Scientist: The target is bacterial small ribosomal subunit protein bS18: MKKRRRCRFCKNKVDDIDYKDTSLLKGFINERGKILSSRITKLCSFHQRRLTQAIKRAREIALLPYEIK

The starting nanobody, numbered sequentially along the chain, is: QVQLAESGGGLVQPGGSLRLSCSASGGTSGIFRMGWYRQAPGKQRELVASILLMISGKTNYADSVKGRFTISRDNVEKRVYLEMNNLKPEDTAVYYCNAESVFGEYWGQGTQVTVSS

Predicted structure:
Amino acid sequence: MKKRRRCRFCKNKVDDIDYKDTSLLKGFINERGKILSSRITKLCSFHQRRLTQAIKRAREIALLPYEIK
Amino acid sequence: QVQLAESGGGLVQPGGSLRLSCSASGGTSGIFRMGWYRQAPGKQRELVASILLMISGKTNYADSVKGRFTISRDNVEKRVYLEMNNLKPEDTAVYYCNAESVFGEYWGQGTQVTVSS
């Protein structure tokens, strides 16, 4: 019934994405600081949401850059 | 692109120990898992051990190596180690470093481990 593929984080039992994992998080923003969409990351909605939250928290304490417009 | 550099393979007698090392260089942001696979002649490549490069640091081991092999990581770099103790002839294989990101997998060239009298 369900046709959703498990994303790479699901397959690896990644339960949480911590804003302090900045080396990992940097891989999910582009050169302009934009957070990559799930179409590009191929993450499921659960992990994409957790990723976005972690990046936004990291931005608030200056660990990661905001988007350049 | 990501490049994986392996070291530490060789010839060892049964009961001996080896320590493998693998480091990732290049565009390593986004790598969230590294680990080791092995392939013996005539057999399929199989997972040996993996570790998440995240604060959780969760590990996974093949049943055949539990209690004998230990995977660990560098605290700040994309580097992992495989400590192999009480080696057996059945552990003879080419050992490959593997790194995984959401964009793809990366593999080392492999290092030979031979356990023989």

Colleague: All structures and binding changes here are computed predictions, not laboratory measurements.

Scientist: Suppose V102Y is introduced into the binder's CDR3. What happens to predicted binding?

Colleague: It probably weakens. Val102 nestles against the target's Phe9, Phe28 and Leu43. Tyrosine keeps Phe28, reaches Leu36, Ile40 and Thr41, and hydrogen-bonds to the Gly27 backbone, but gives up Phe9 and Leu43. The ring may be too large for valine's hydrophobic niche.

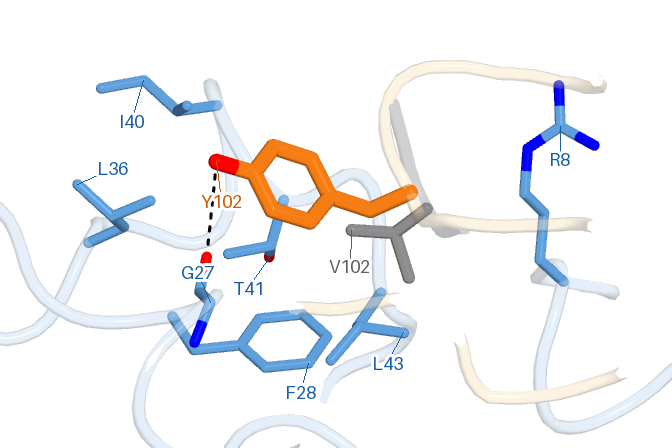
V102Y near the target's Gly27, Phe28 and Leu36, with the old side chain gray, the new one orange and target residues blue. The close-ups each come from a single predicted structure, whose polar contacts are dashed; the text goes by what most predictions agree on, which may be fewer bonds.

Scientist: I'm considering ordering L52I/F103K. Is it expected to bind better or worse than the parent sequence?

Colleague: Worse, by prediction. In CDR2, Leu52 rests against the target's Val14, which isoleucine only grazes. In CDR3, Phe103 meets the target's Leu36, while lysine finds no stable partner. Neighboring Val102 also loses the target's Phe9 and Leu43. Thinner hydrophobic contact could explain the drop, through either edit.

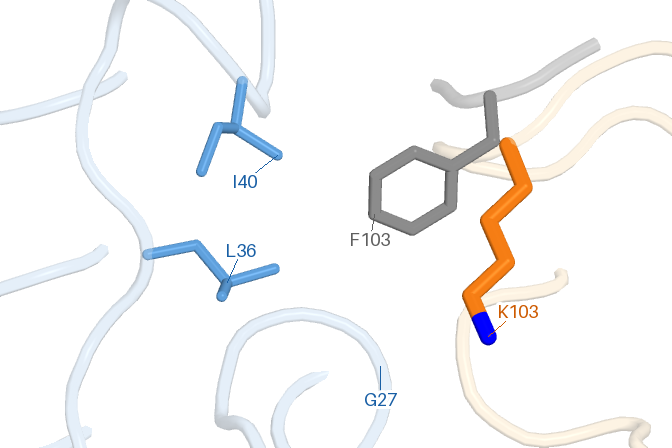
F103K with the target's Gly27, Leu36 and Ile40.

Scientist: Does G104L, in CDR3, leave modelled affinity intact?

Colleague: Predicted affinity actually increases, so the edit joins the parent sequence. Gly104 brushes the target's Arg8, and leucine makes no lasting contact. The binder's Gly30 gains a backbone hydrogen bond to the target's Ser23, but that also appears in the previous round, so the contacts offer no clear explanation.

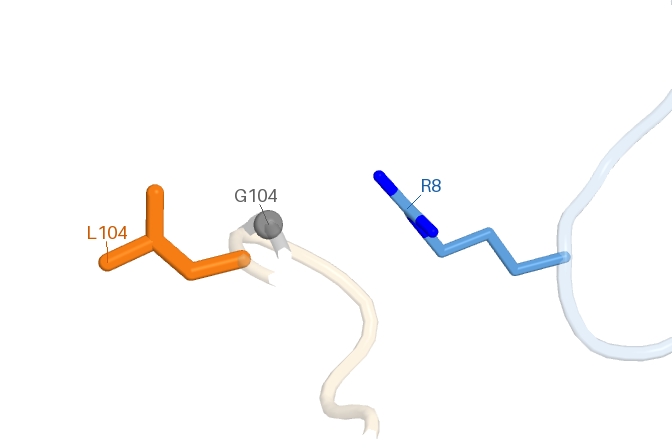
G104L with the target's Arg8.

Scientist: Does I31D/V102E represent an improvement?

Colleague: No, a large predicted regression. Position 31, in CDR1, hardly reaches the target's Leu24 with either side chain. Glu102 meets the target's Gly27 and Phe28 but loses valine's contacts with Arg8 and Phe9, including a backbone hydrogen bond. Placing charges in hydrophobic surroundings is probably costly, though the two edits can't be separated.

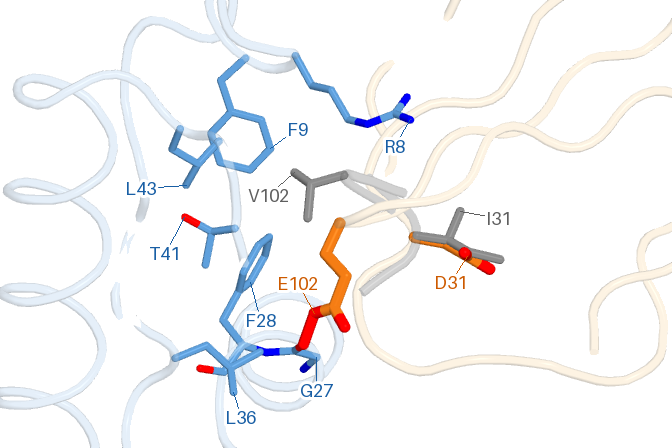
I31D/V102E with the target's Arg8, Phe9, Gly27 and Phe28.

Scientist: Is L104A predicted to bind less well than the parent sequence?

Colleague: No, comparable binding is expected, and leucine stays. Leu104 has no consistent target partner and alanine just skims the target's Arg8, so a large side chain seems unnecessary here.

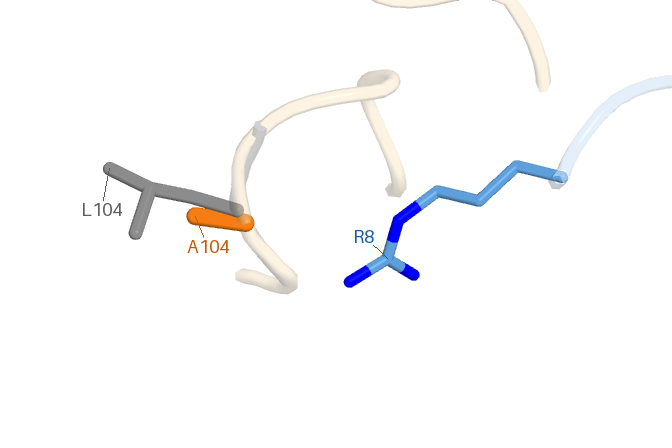
L104A with the target's Arg8.

Scientist: What happens if we introduce S29F/E105D?

Colleague: Predicted binding improves, and both edits are carried forward. In CDR1, Ser29 touches the target's Lys26, while phenylalanine covers both Lys26 and Ser23 on that helix. In CDR3, the shorter Asp105 preserves glutamate's salt bridge to the target's Arg8. The ring's broader contact is a plausible benefit, but neither edit is tested alone.

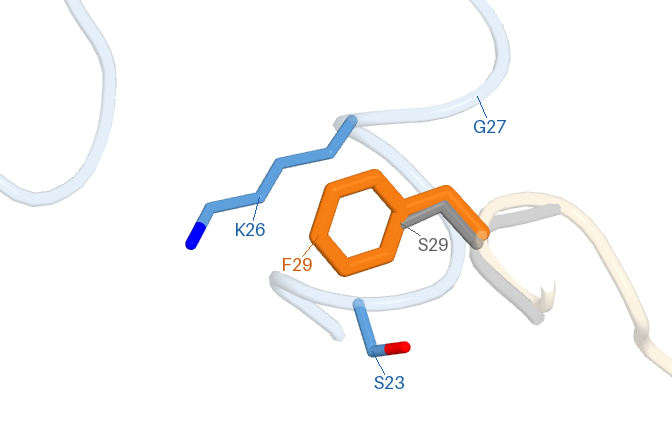
S29F with the target's Ser23, Lys26 and Gly27.

Scientist: If I order G30R/L104G, should I expect better or worse binding?

Colleague: Worse; predicted binding drops. In CDR1, Gly30 bonds backbone to backbone with the target's Ser23. Arginine trades that for a hydrogen bond to the target's Gly27 backbone, and adjacent Phe29 loses the target's Lys26. Position 104 remains peripheral. Arginine may displace this stretch of CDR1, though the pair leaves that uncertain.

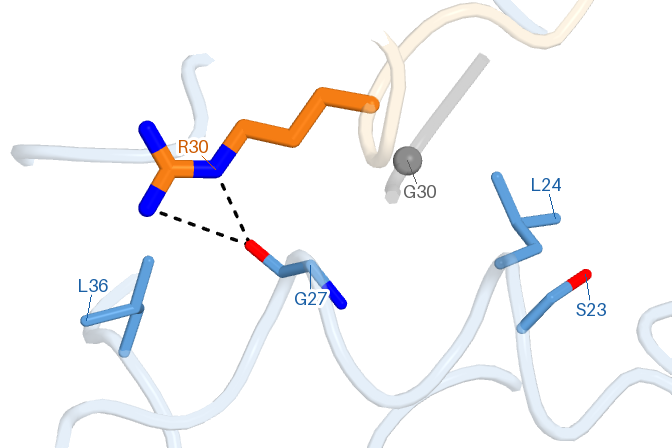
G30R with the target's Ser23, Leu24 and Gly27.

Scientist: Is predicted affinity preserved with M54Q/L104V?

Colleague: No, computed affinity drops. Met54 in CDR2 lies across the target's Val14, Ile17 and Leu24, whereas glutamine keeps only Val14. Beside it, Ile55 loses its hold on the target's Lys20 and Asp21. Position 104 still just grazes the target's Arg8, so I suspect a polar amide suits this greasy patch poorly, although M54Q isn't isolated.

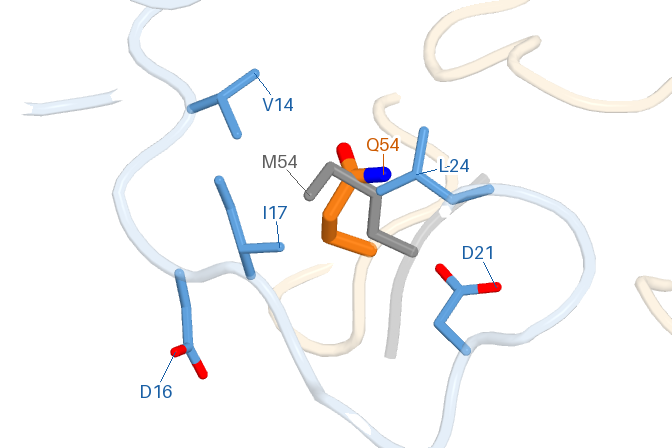
M54Q with the target's Val14, Ile17 and Leu24.

Scientist: Is R33Q/F103K an improvement in modelled binding?

Colleague: No, a predicted regression. Like arginine, Gln33 in CDR1 touches and hydrogen-bonds to the target's Asn12. Like phenylalanine in the parent sequence, Lys103 touches the target's Ile40. With the same partners retained, the contacts don't account for the loss.

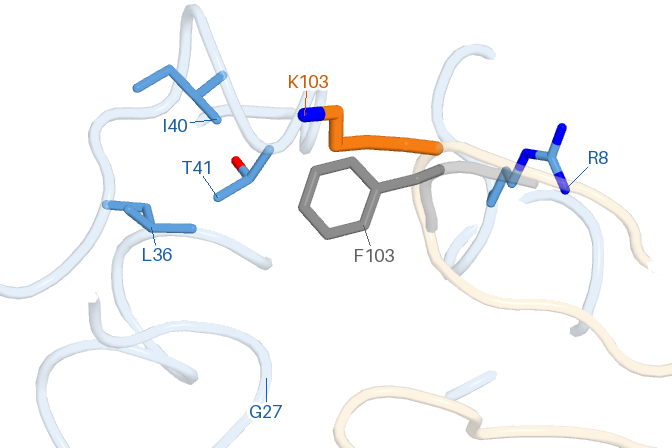
F103K with the target's Leu36, Ile40 and Thr41.

Scientist: Would F32L/R33H be expected to bind less well?

Colleague: Yes, weaker binding is predicted. Phe32 in CDR1 spans the target's Arg8, Phe9, Asn12 and Val14, while leucine reaches only Phe9 and Asn12. His33 retains the hydrogen bond to Asn12 but fits against it less closely. Both edits reduce coverage, which apparently outweighs a new salt bridge from the binder's Glu100 to the target's Lys11.

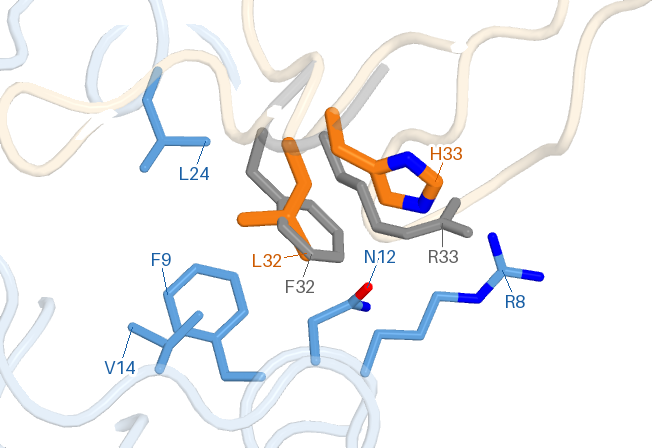
F32L/R33H with the target's Arg8, Phe9, Asn12 and Val14.

Scientist: Suppose we make D105G. How does computed binding respond?

Colleague: It probably weakens. Glycine removes Asp105's salt bridge to the target's Arg8, and the binder's Glu100 also sits less snugly against that arginine. This single edit suggests that an acidic partner for Arg8 matters here.

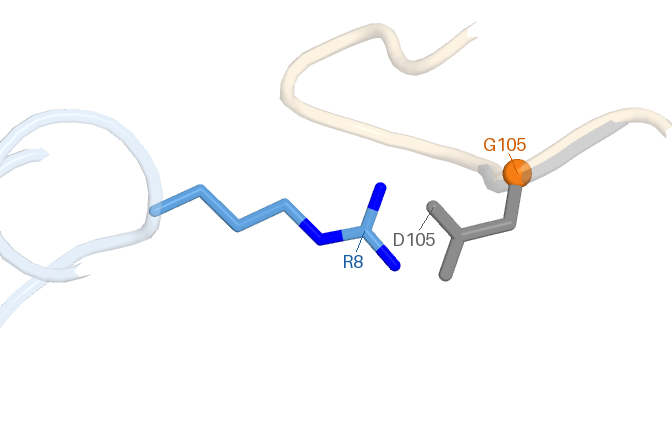
D105G with the target's Arg8.

Scientist: I'm weighing up F32W/I55N. Better or worse than the parent sequence?

Colleague: Much worse, the predictions say. Trp32 loses phenylalanine's contact with the target's Val14. In CDR2, Ile55 leans against the target's Asp18, Lys20 and Asp21; asparagine exchanges that packing for hydrogen bonds to the Asp16 and Asp18 backbones. The binder's Asp105 also loses its salt bridge, and Val102 loses the target's Phe9, suggesting a disturbance reaching CDR3.

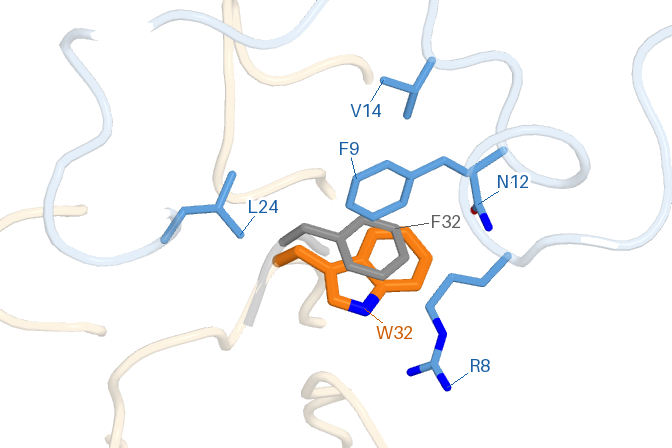
F32W with the target's Arg8, Phe9, Asn12 and Val14.

Scientist: Does I55V leave modelled affinity intact?

Colleague: Yes, predicted affinity is intact, though the parent sequence keeps isoleucine. Valine loses the target's Lys20 but still meets Asp18 and Asp21, and keeps the backbone hydrogen bond to Asp21. A slightly smaller branched hydrophobe appears sufficient.

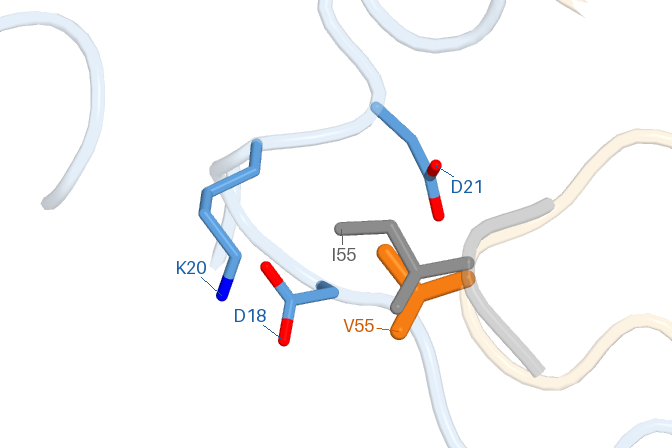
I55V with the target's Asp18, Lys20 and Asp21.

Scientist: Does I55N alone improve computed binding?

Colleague: No, it is a predicted regression. The backbone bond to the target's Asp21 survives, but the packing against Asp18, Lys20 and Asp21 disappears. Given valine's result, nonpolar contact seems useful even on this charged loop. The drop is smaller than with F32W/I55N, implying that tryptophan adds its own cost there.

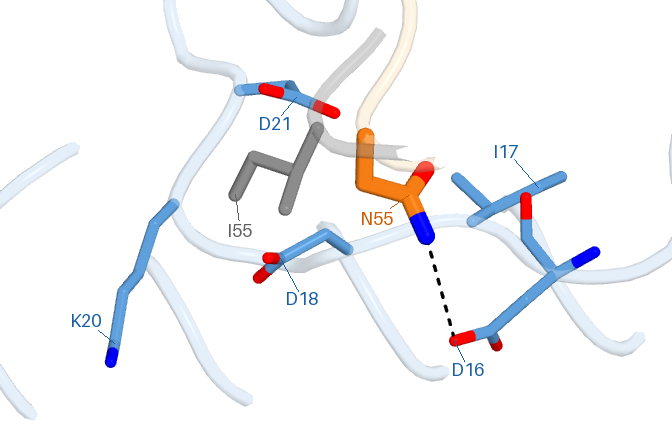
I55N with the target's Asp18, Lys20 and Asp21.

Scientist: Is weaker binding predicted for L104G by itself?

Colleague: No, similar binding is expected, and Leu104 remains. Both residues only brush the target's Arg8, so leucine's earlier advantage isn't evident in this background. It also points to G30R as the likely cause of the G30R/L104G loss.

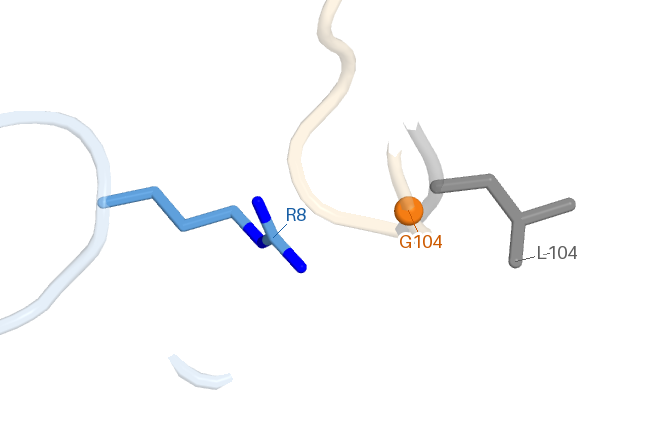
L104G with the target's Arg8.

Scientist: What would F103I do to predicted binding?

Colleague: It would probably weaken it. Isoleucine loses phenylalanine's contact with the target's Ile40, while positions 103 and 104 gain backbone hydrogen bonds to the target's Arg8. The binder's Gly30 and framework Lys78 both lose their bonds to the target's Ser23. The aromatic ring may help seat the whole binder.

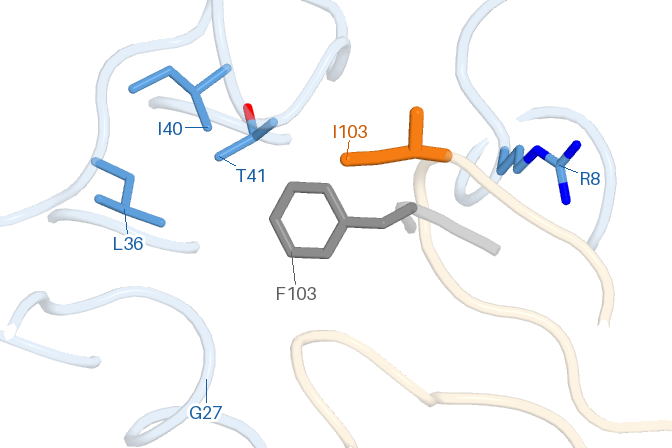
F103I with the target's Arg8, Leu36 and Ile40.

Scientist: If I order I31V/S101G, should I expect a better or worse binder?

Colleague: A far worse one, by prediction. Val31 loses isoleucine's faint contact with the target's Leu24, and Phe32 loses the target's Val14. Gly101 in CDR3 retains serine's backbone bond to the target's Arg8. These small changes hardly explain so large a drop; glycine might loosen the loop, but either edit could contribute.

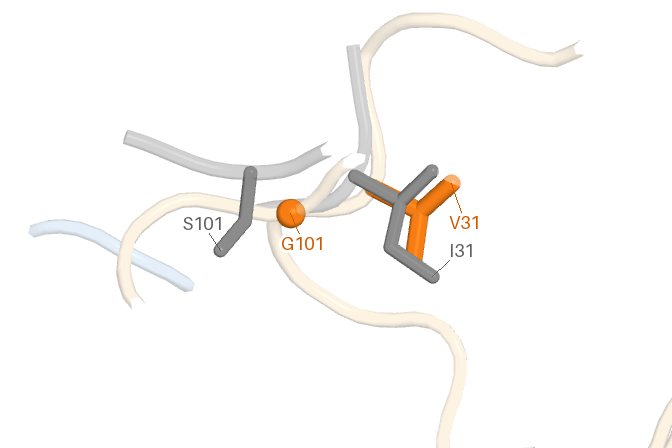
I31V/S101G, with no target residue close enough to be drawn.

Scientist: Does computed affinity hold with I31L?

Colleague: Predicted affinity actually rises, and Leu31 enters the parent sequence. Both isomers lie at the very edge of contact with the target's Leu24, so the contacts leave the gain unexplained. Leucine's different branching might support CDR1's shape better.

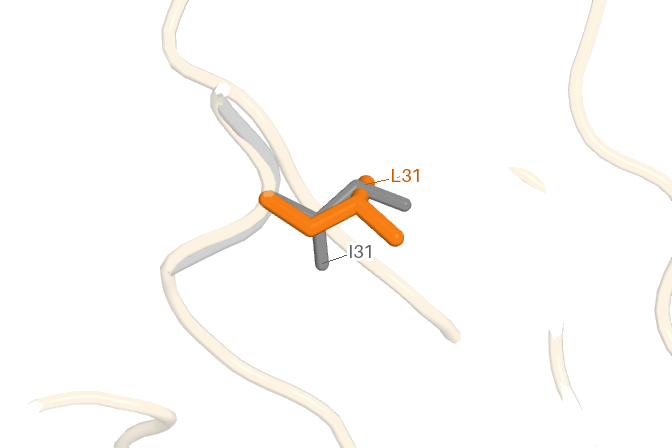
I31L, with no target residue close enough to be drawn.

Scientist: Does S101W represent an improvement?

Colleague: No, a large computed regression. Tryptophan loses Ser101's backbone hydrogen bond to the target's Arg8. The binder's Phe32 and Leu52 both lose the target's Val14, and Phe103 loses its contact with the target's Ile40. With all three loops affected, the bulky ring probably disrupts how they fit together.

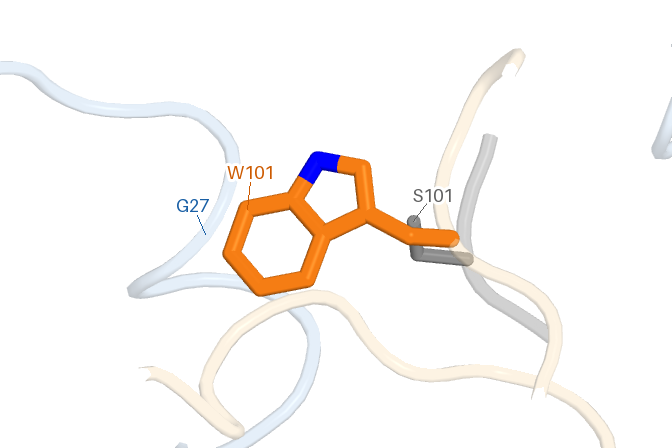
S101W with the target's Gly27.

Scientist: Which design comes out best overall?

Colleague: The one carrying S29F/I31L/G104L/E105D, predicted to bind far better than the start, with a confidently modelled interface: QVQLAESGGGLVQPGGSLRLSCSASGGTFGLFRMGWYRQAPGKQRELVASILLMISGKTNYADSVKGRFTISRDNVEKRVYLEMNNLKPEDTAVYYCNAESVFLDYWGQGTQVTVSS

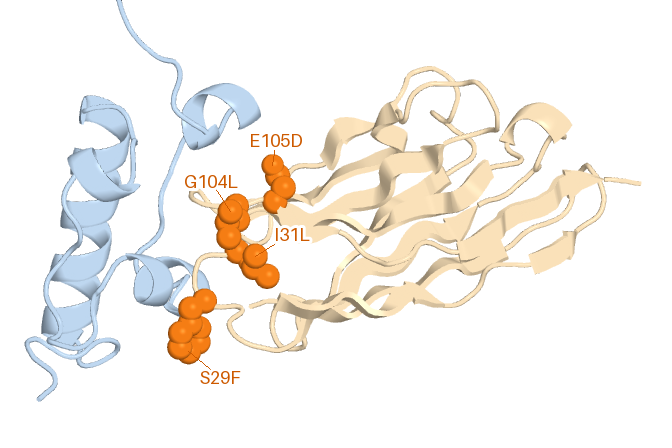
The whole final complex, with the target pale blue, the binder pale orange and side chains that differ from the start as orange spheres.

Scientist: What does this target want from a binder?

Colleague: The predictions favor hydrophobic contact framed by a few polar links. In CDR3, that means compact Val102 against the target's Phe9 and Phe28, aromatic Phe103 against Ile40, and small Ser101 and acidic positions 100 and 105 engaging Arg8. In CDR1, they favor Phe32 spanning the target's Arg8, Phe9, Asn12 and Val14, Arg33 at Asn12, and Phe29 and Gly30 along the Ser23 helix, with leucine at 31. In CDR2, Leu52 and Met54 cover the hydrophobic patch around the target's Val14, and position 55 takes isoleucine or valine.

Position 104 tolerates leucine, alanine or glycine. The predictions disfavor bulk at 30, 101 and 102, asparagine at 55, and removing the acid or ring at 105 and 103, respectively. On the less direct evidence of paired edits, they also argue against resizing Phe32 or placing polar or charged side chains at 31, 54, 102 and 103.